The target is a transcriptional regulator from Actinomycetes.

Target sequence: MNPTLPHRPPESAGAVTAEDEASARAVLNRLRRAQGQLSGVIAMVEEGRDCRDVVTQLAAVSRALDRAGFKIIAGRMRECATITEDGGTPAMSEAELEKLFLTLA

Starting binder: DEEILKRLEEFKEENAIAIEEFPNDLKAYFRSQAEFVKELIRMLKETDDEEVKKKIIKEIYKILDGLDAYIDQ

Predicted starting complex, target first:
């Protein structure tokens, strides 16, 4: 199943790049890391582990999620800069980028 | 476009100071750098001078690269 619509066209202006795929992969890697860490926290709670250990690991999960969100936002800022550099109008304005950041922060 | 170049140099100085103030606070660091990128993108839209645009773009990508490095550490 390789229809042209989900496949990024190679000659039509390079709107989809290896950078877009690498950015999505980086976000997924961070989300999957956070998912694994959260599973570990759940197991610790189920085992009755010391609450100080649980809270320490939960804080690590929170930081991993923050990094994933910031990776998403940084990717949008890079996309906006690239489109503006090429003279285009980005899909997301500076004000919308700020709103997205405030949602996550 | 001399006014825009002056603002660019001021932003570069302000960014250097901001980086020194938030070395260990991920959210504060990200917020500071995102504000600078936002302002630089605004400045980029204010000029038609291609050499000025190149200078602003260089600074934008420099900040974005620094964000990626900071997030990844």

Every complex described here is a computed model, and every binding outcome is predicted from those models rather than measured.

## Design 1: Leu64 and Asp68

Binder Leu64 rests against target Met77 and Arg78, while Asp68 forms salt bridges with target Lys71 and Arg78. What do L64S and D68Y do?

The design scores below the starting binder, which remains the running best. No reliable pose emerges, but a smaller hydrophobic surface and a missing negative charge could each contribute.

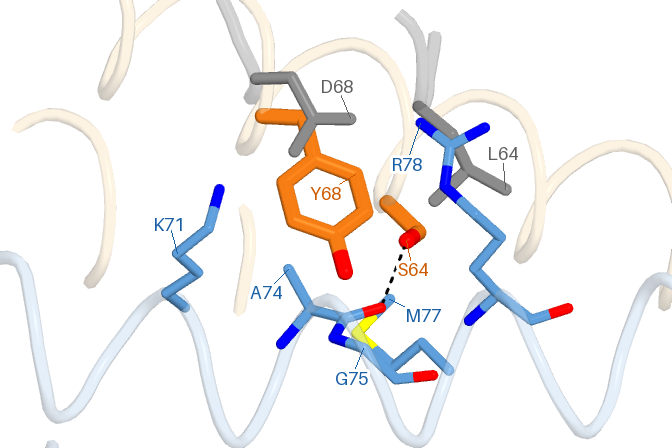
L64S and D68Y, with old side chains in gray, new ones in orange, and target residues including Lys71, Met77 and Arg78 in blue. The close-ups each come from a single predicted structure, whose polar contacts are dashed; the description keeps to bonds found in a majority of the models.

## Design 2: Ile71 and Asp72

How do I71D and D72Q fare, given that binder Ile71 lies against target Arg67, Phe70 and Lys71, and Asp72 pairs with target Arg30 and Lys71?

Predicted binding is reduced, and the binder's placement is uncertain. Moving the acid back one position probably sacrifices both nonpolar packing and well-placed salt bridges.

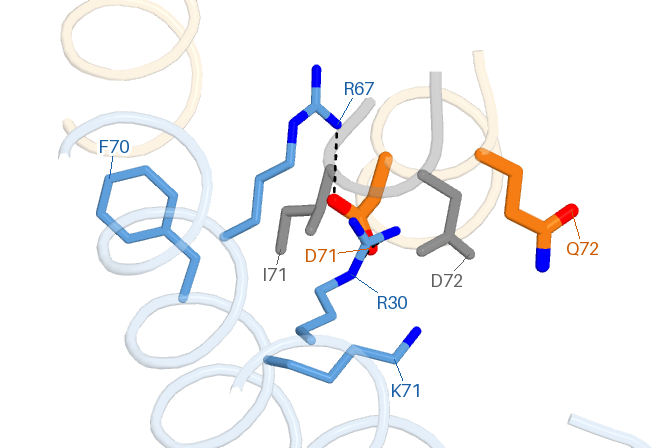
I71D and D72Q beside target Arg30, Arg67, Phe70 and Lys71.

## Design 3: Lys45 and Ile71

Binder Lys45 touches target Thr84 and pairs with Glu94. What if K45Y accompanies I71E, at the isoleucine next to target Phe70?

The result is a predicted loss, with no dependable model of the complex. Glutamate may suit that aromatic neighbor poorly despite the positive charges nearby, though K45Y could share the blame.

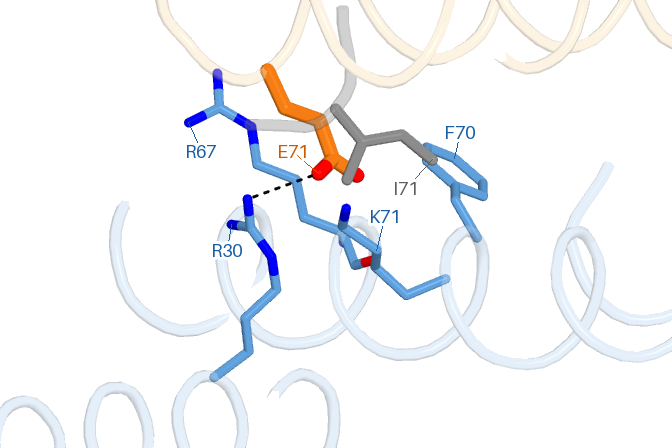
I71E among target Arg30, Arg67, Phe70 and Lys71.

## Design 4: Asp68 and Ile71

Binder Asp68 and Ile71 both contact target Lys71. What follows from D68E and I71M?

Predicted binding is essentially unchanged, and neither mutation is kept. Both new residues lose target Lys71, but Glu68 retains the salt bridge to target Arg78, and Met71 still meets target Arg67 and Phe70. Preserving each position's chemical character seems sufficient.

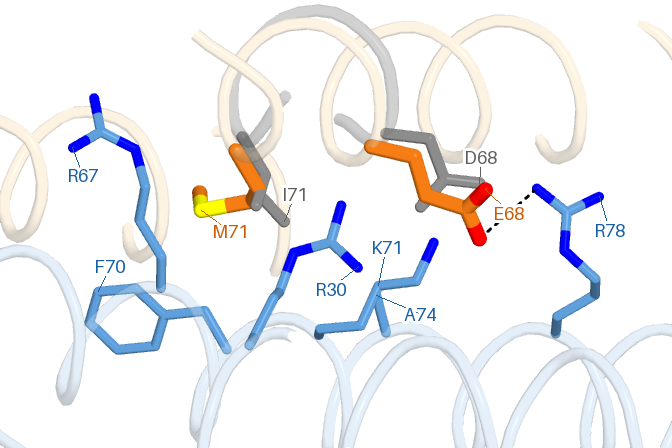
D68E and I71M near target Arg67, Phe70, Lys71 and Arg78.

## Design 5: Phe30 and Asp65

Binder Phe30 nestles among target Phe70, Ile73, Met77 and Phe101, and Asp65 pairs with target Arg78. How do F30Y and D65T compare?

This design is predicted to bind more weakly than the running best, and its pose is unresolved. A hydroxyl in a hydrophobic pocket, a lost salt bridge, or both could be responsible.

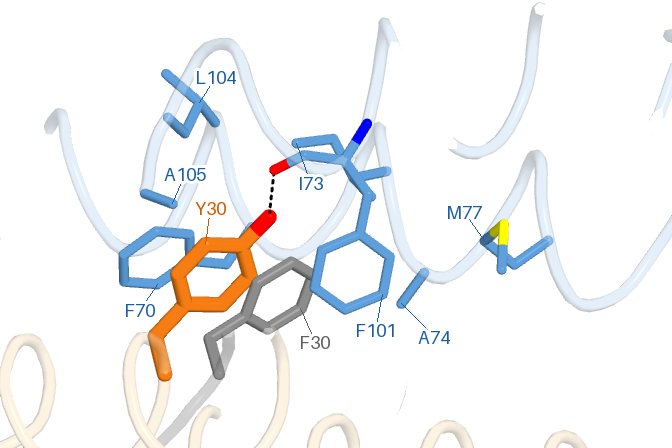
F30Y with target Phe70, Ile73, Met77 and Phe101.

## Design 6: Ile57 and Leu64

Binder Ile57 touches target Glu85, and Leu64 covers target Met77 and Arg78. What happens with I57K and L64D?

The pair scores below the running best and yields no trustworthy pose. Burying a charge beside target Met77 is a plausible cost, although the lysine's effect cannot be separated.

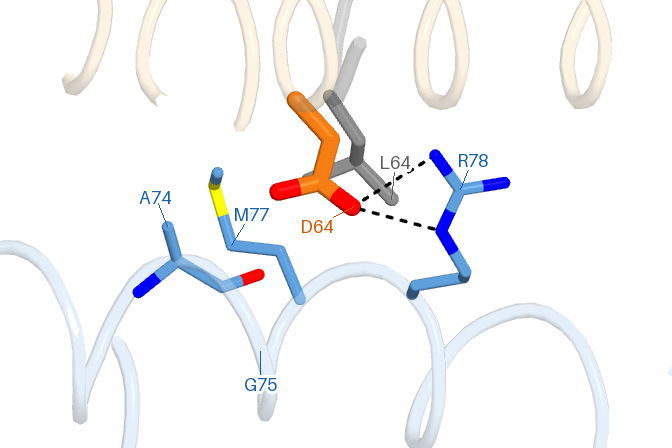
L64D near target Ala74, Gly75, Met77 and Arg78.

## Design 7: Ile57 and Asp72

What comes of I57Y and D72Y, which replace the binder's isoleucine at target Glu85 and its acid at target Arg30 and Lys71?

They bring a predicted loss, and the binder cannot be placed reliably. As in design 2, losing Asp72's salt bridges may matter, but Tyr57 could also be unfavorable.

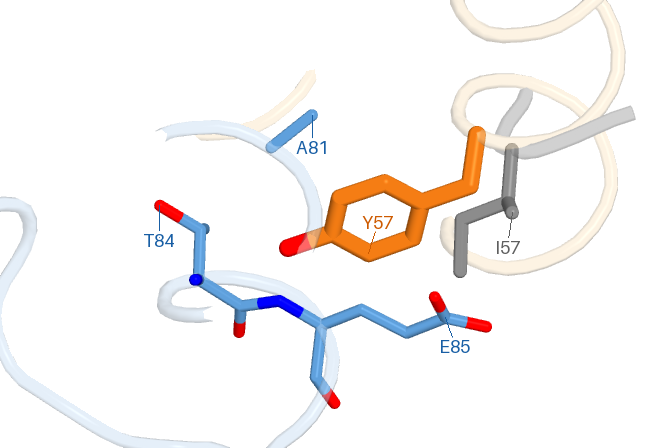
I57Y beside target Ala81, Thr84 and Glu85.

## Design 8: Phe30 and Lys45

Binder Phe30 occupies the hydrophobic pocket, while Lys45 pairs with target Glu94. Where do F30W and K45S leave the design?

It scores about level with the running best, which stays in place. Trp30 trades target Met77 for Ala74, Ser45 only grazes target Thr84, and binder Arg42 now reaches target Glu94. The pocket appears to accept a larger ring, though the mutations might offset each other.

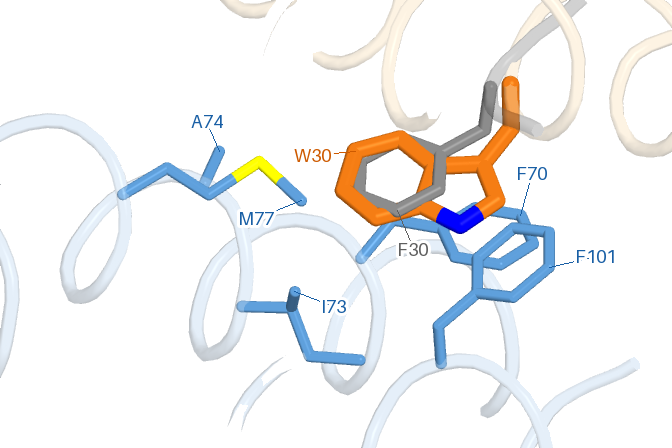
F30W among target Phe70, Ile73, Ala74, Met77 and Phe101.

## Design 9: Glu35 and Ile41

Binder Glu35 sits near the like-charged target Glu98, and Ile41 contacts target Cys80 and Glu94. What is the effect of E35D with I41R?

Predicted binding holds roughly steady, and the pair is not carried forward. Asp35 makes no lasting contact, while Arg41 leaves target Cys80 and forms a salt bridge with Glu94. Better charge matching may balance lost packing.

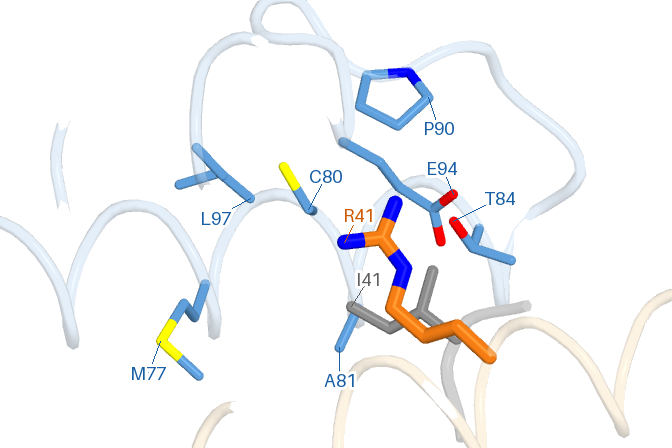
I41R with target Cys80, Ala81, Glu94 and Leu97.

## Design 10: Leu44 and Leu64

Binder Leu44 leans on target Thr84, and Leu64 on target Met77 and Arg78. How does the design respond to L44Q and L64E?

Predicted binding is reduced, with no clear pose. Serine, aspartate and now glutamate at binder position 64 all accompany losses, suggesting a need for a hydrophobic side chain, although none is tested alone.

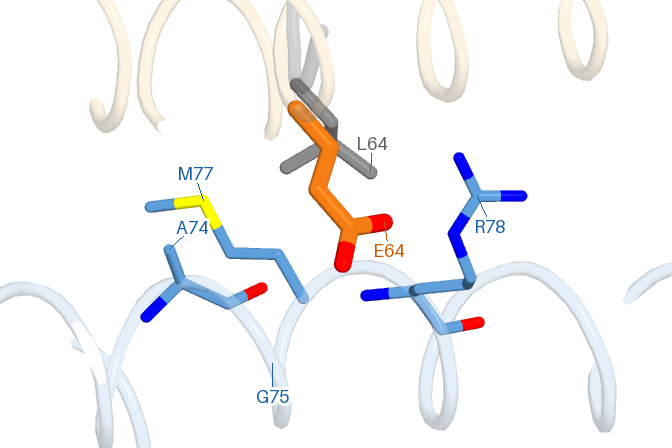
L64E near target Ala74, Gly75, Met77 and Arg78.

## Design 11: Leu26 and Phe30

Binder Leu26 contacts target Arg67 and shares target Phe70 with binder Phe30. What do L26V and F30H bring?

The design scores below the running best, and its contacts cannot be read with confidence. A shorter valine and a smaller, more polar histidine probably cover this hydrophobic surface less well.

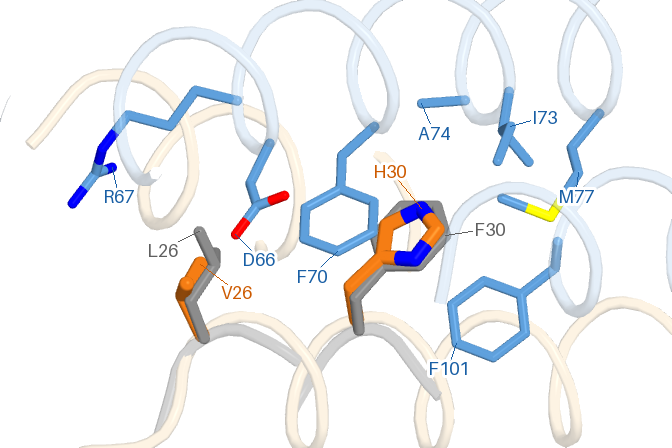
L26V and F30H laid onto the earlier design's pose, near target Arg67, Phe70, Met77 and Phe101.

## Design 12: Ile57 and Tyr61

Binder Ile57 touches target Glu85, while Tyr61 rests on target Ala81 and hydrogen-bonds to Thr82 and Glu85. How do I57F and Y61M fare?

They give a large predicted gain, and this design becomes the running best. Phe57 spreads over target Ala81, Thr82 and Glu85, whereas Met61 only brushes the surface. Binder Arg42 gains a salt bridge to target Glu94, and binder Leu44 reaches target Glu85. Broader packing may outweigh the lost hydrogen bonds, but neither mutation can be credited alone.

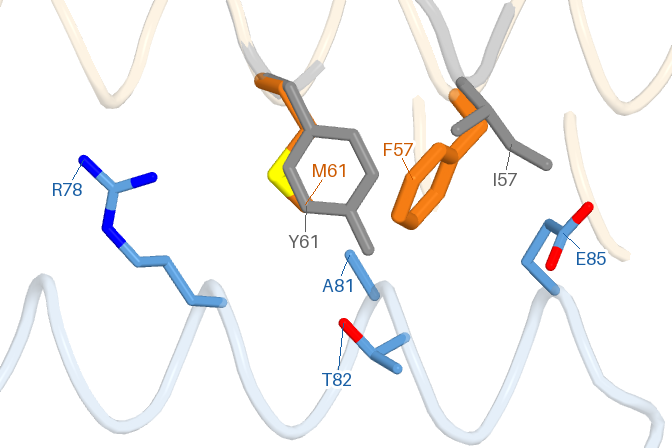
I57F and Y61M beside target Arg78, Ala81, Thr82 and Glu85.

## Design 13: Ile19 and Lys38

Binder Ile19 has no persistent target contact, while Lys38 lies along target Glu94 and forms a salt bridge with Glu98. What happens when I19A and K38L are added?

The design is predicted to bind more tightly and takes over as the running best. Ala19 stays out of contact, but Leu38 fits among target Met77, Glu94, Leu97, Glu98 and Phe101, and binder Phe30 picks up packing against target Met77. Filling this partly hydrophobic site is the likelier explanation, though I19A could act indirectly.

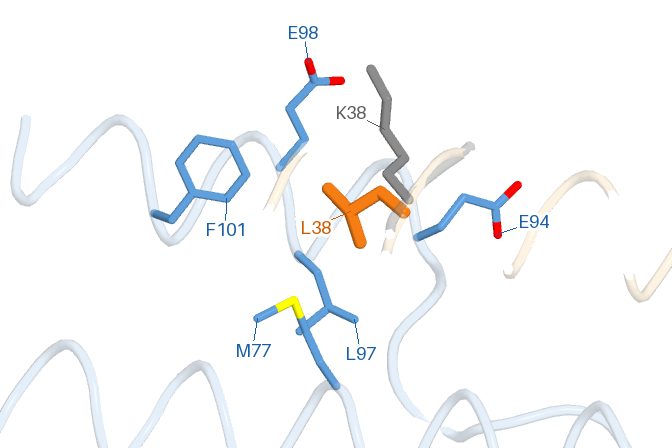
K38L among target Met77, Glu94, Leu97, Glu98 and Phe101.

## Design 14: Leu26 and Asp68

Binder Leu26 meets target Arg67 and Phe70, and Asp68 bridges target Lys71 and Arg78. What about L26F with D68N?

Predicted binding is reduced relative to the running best. Phe26 keeps leucine's partners, but Asn68 offers only a hydrogen bond to target Lys71, and binder Phe30 loses target Met77. The missing salt bridges are a likely cause.

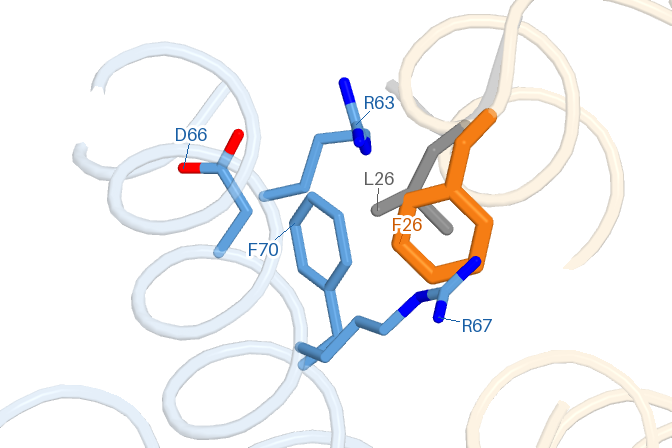
L26F near target Arg63, Asp66, Arg67 and Phe70.

## Design 15: Leu44 and Asp65

Binder Leu44 lies against target Thr84 and Glu85, while Asp65 pairs with target Arg78. What results from L44R and D65Y?

The design scores far below the running best. Arg44 adds a salt bridge to target Glu85, but Tyr65 finds no stable partner, and binder Phe30, Ile41 and Lys45 each lose some packing. These losses may outweigh the new charge pair, though they do not clearly explain so large a drop.

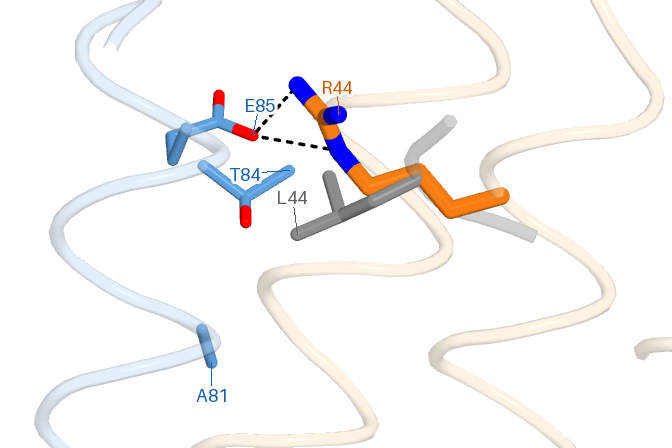
L44R beside target Ala81, Thr84 and Glu85.

## Design 16: Leu26 and Lys45

With binder Leu26 against target Arg67 and Phe70, and binder Lys45 paired with target Glu94, what do L26R and K45N do?

The outcome is a predicted loss. Arg26 sits close to target Arg63 and Arg67, and Asn45 only skims target Thr84 and Glu94. Charge repulsion seems the stronger suspect, since design 8 gives up Lys45 with little net change.

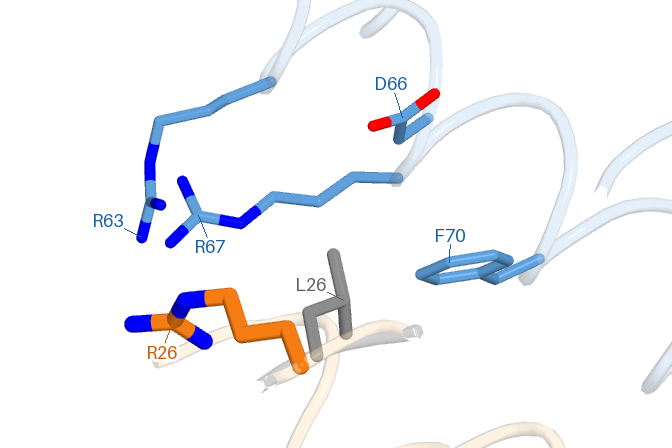
L26R near target Arg63, Asp66, Arg67 and Phe70.

## What the predictions favor

Design 13 is the overall best. It carries I19A, K38L, I57F and Y61M and, with a confidently modeled interface, is predicted to bind far more tightly than the starting binder.

Final binder: DEEILKRLEEFKEENAIAAEEFPNDLKAYFRSQAEFVLELIRMLKETDDEEVKKKIFKEIMKILDGLDAYIDQ

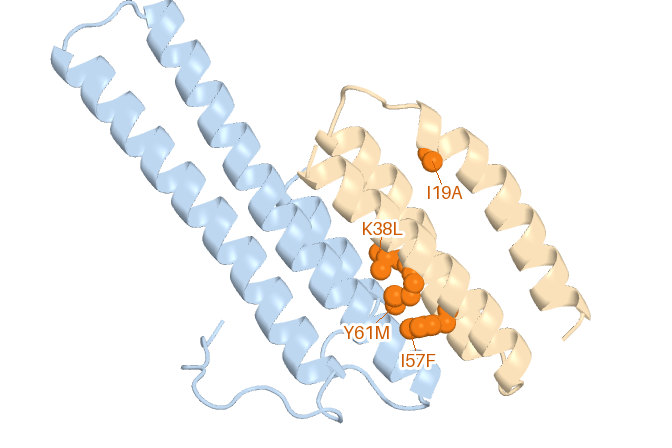
The final complex, with the target in pale blue, the binder in pale orange and side chains that differ from the start as orange spheres.

The predictions favor a hydrophobic center on the binder's second and third helices. Binder position 30 suits a large, mostly nonpolar ring, with leucines at 38 and 64 joining it around target Met77. Leucine at 26 and isoleucine or methionine at 71 cover target Phe70, while phenylalanine at 57, accompanied by methionine at 61, suits the target surface from Ala81 to Glu85.

Around this center, the models favor complementary charges. Binder acids at 65, 68 and 72 face target Arg78, Lys71 and Arg30, while binder Lys27, Arg42 and Lys45 meet target Asp66, Glu98 and Glu94. Binder positions 35, 41 and 45 appear more forgiving.

Because the mutations come in pairs, rules for single positions remain inferences. With that caution, the predictions argue against polar side chains at binder position 64, acids at 71, tyrosine or histidine at 30, a positive charge at 26, and removing the acids at 65, 68 or 72.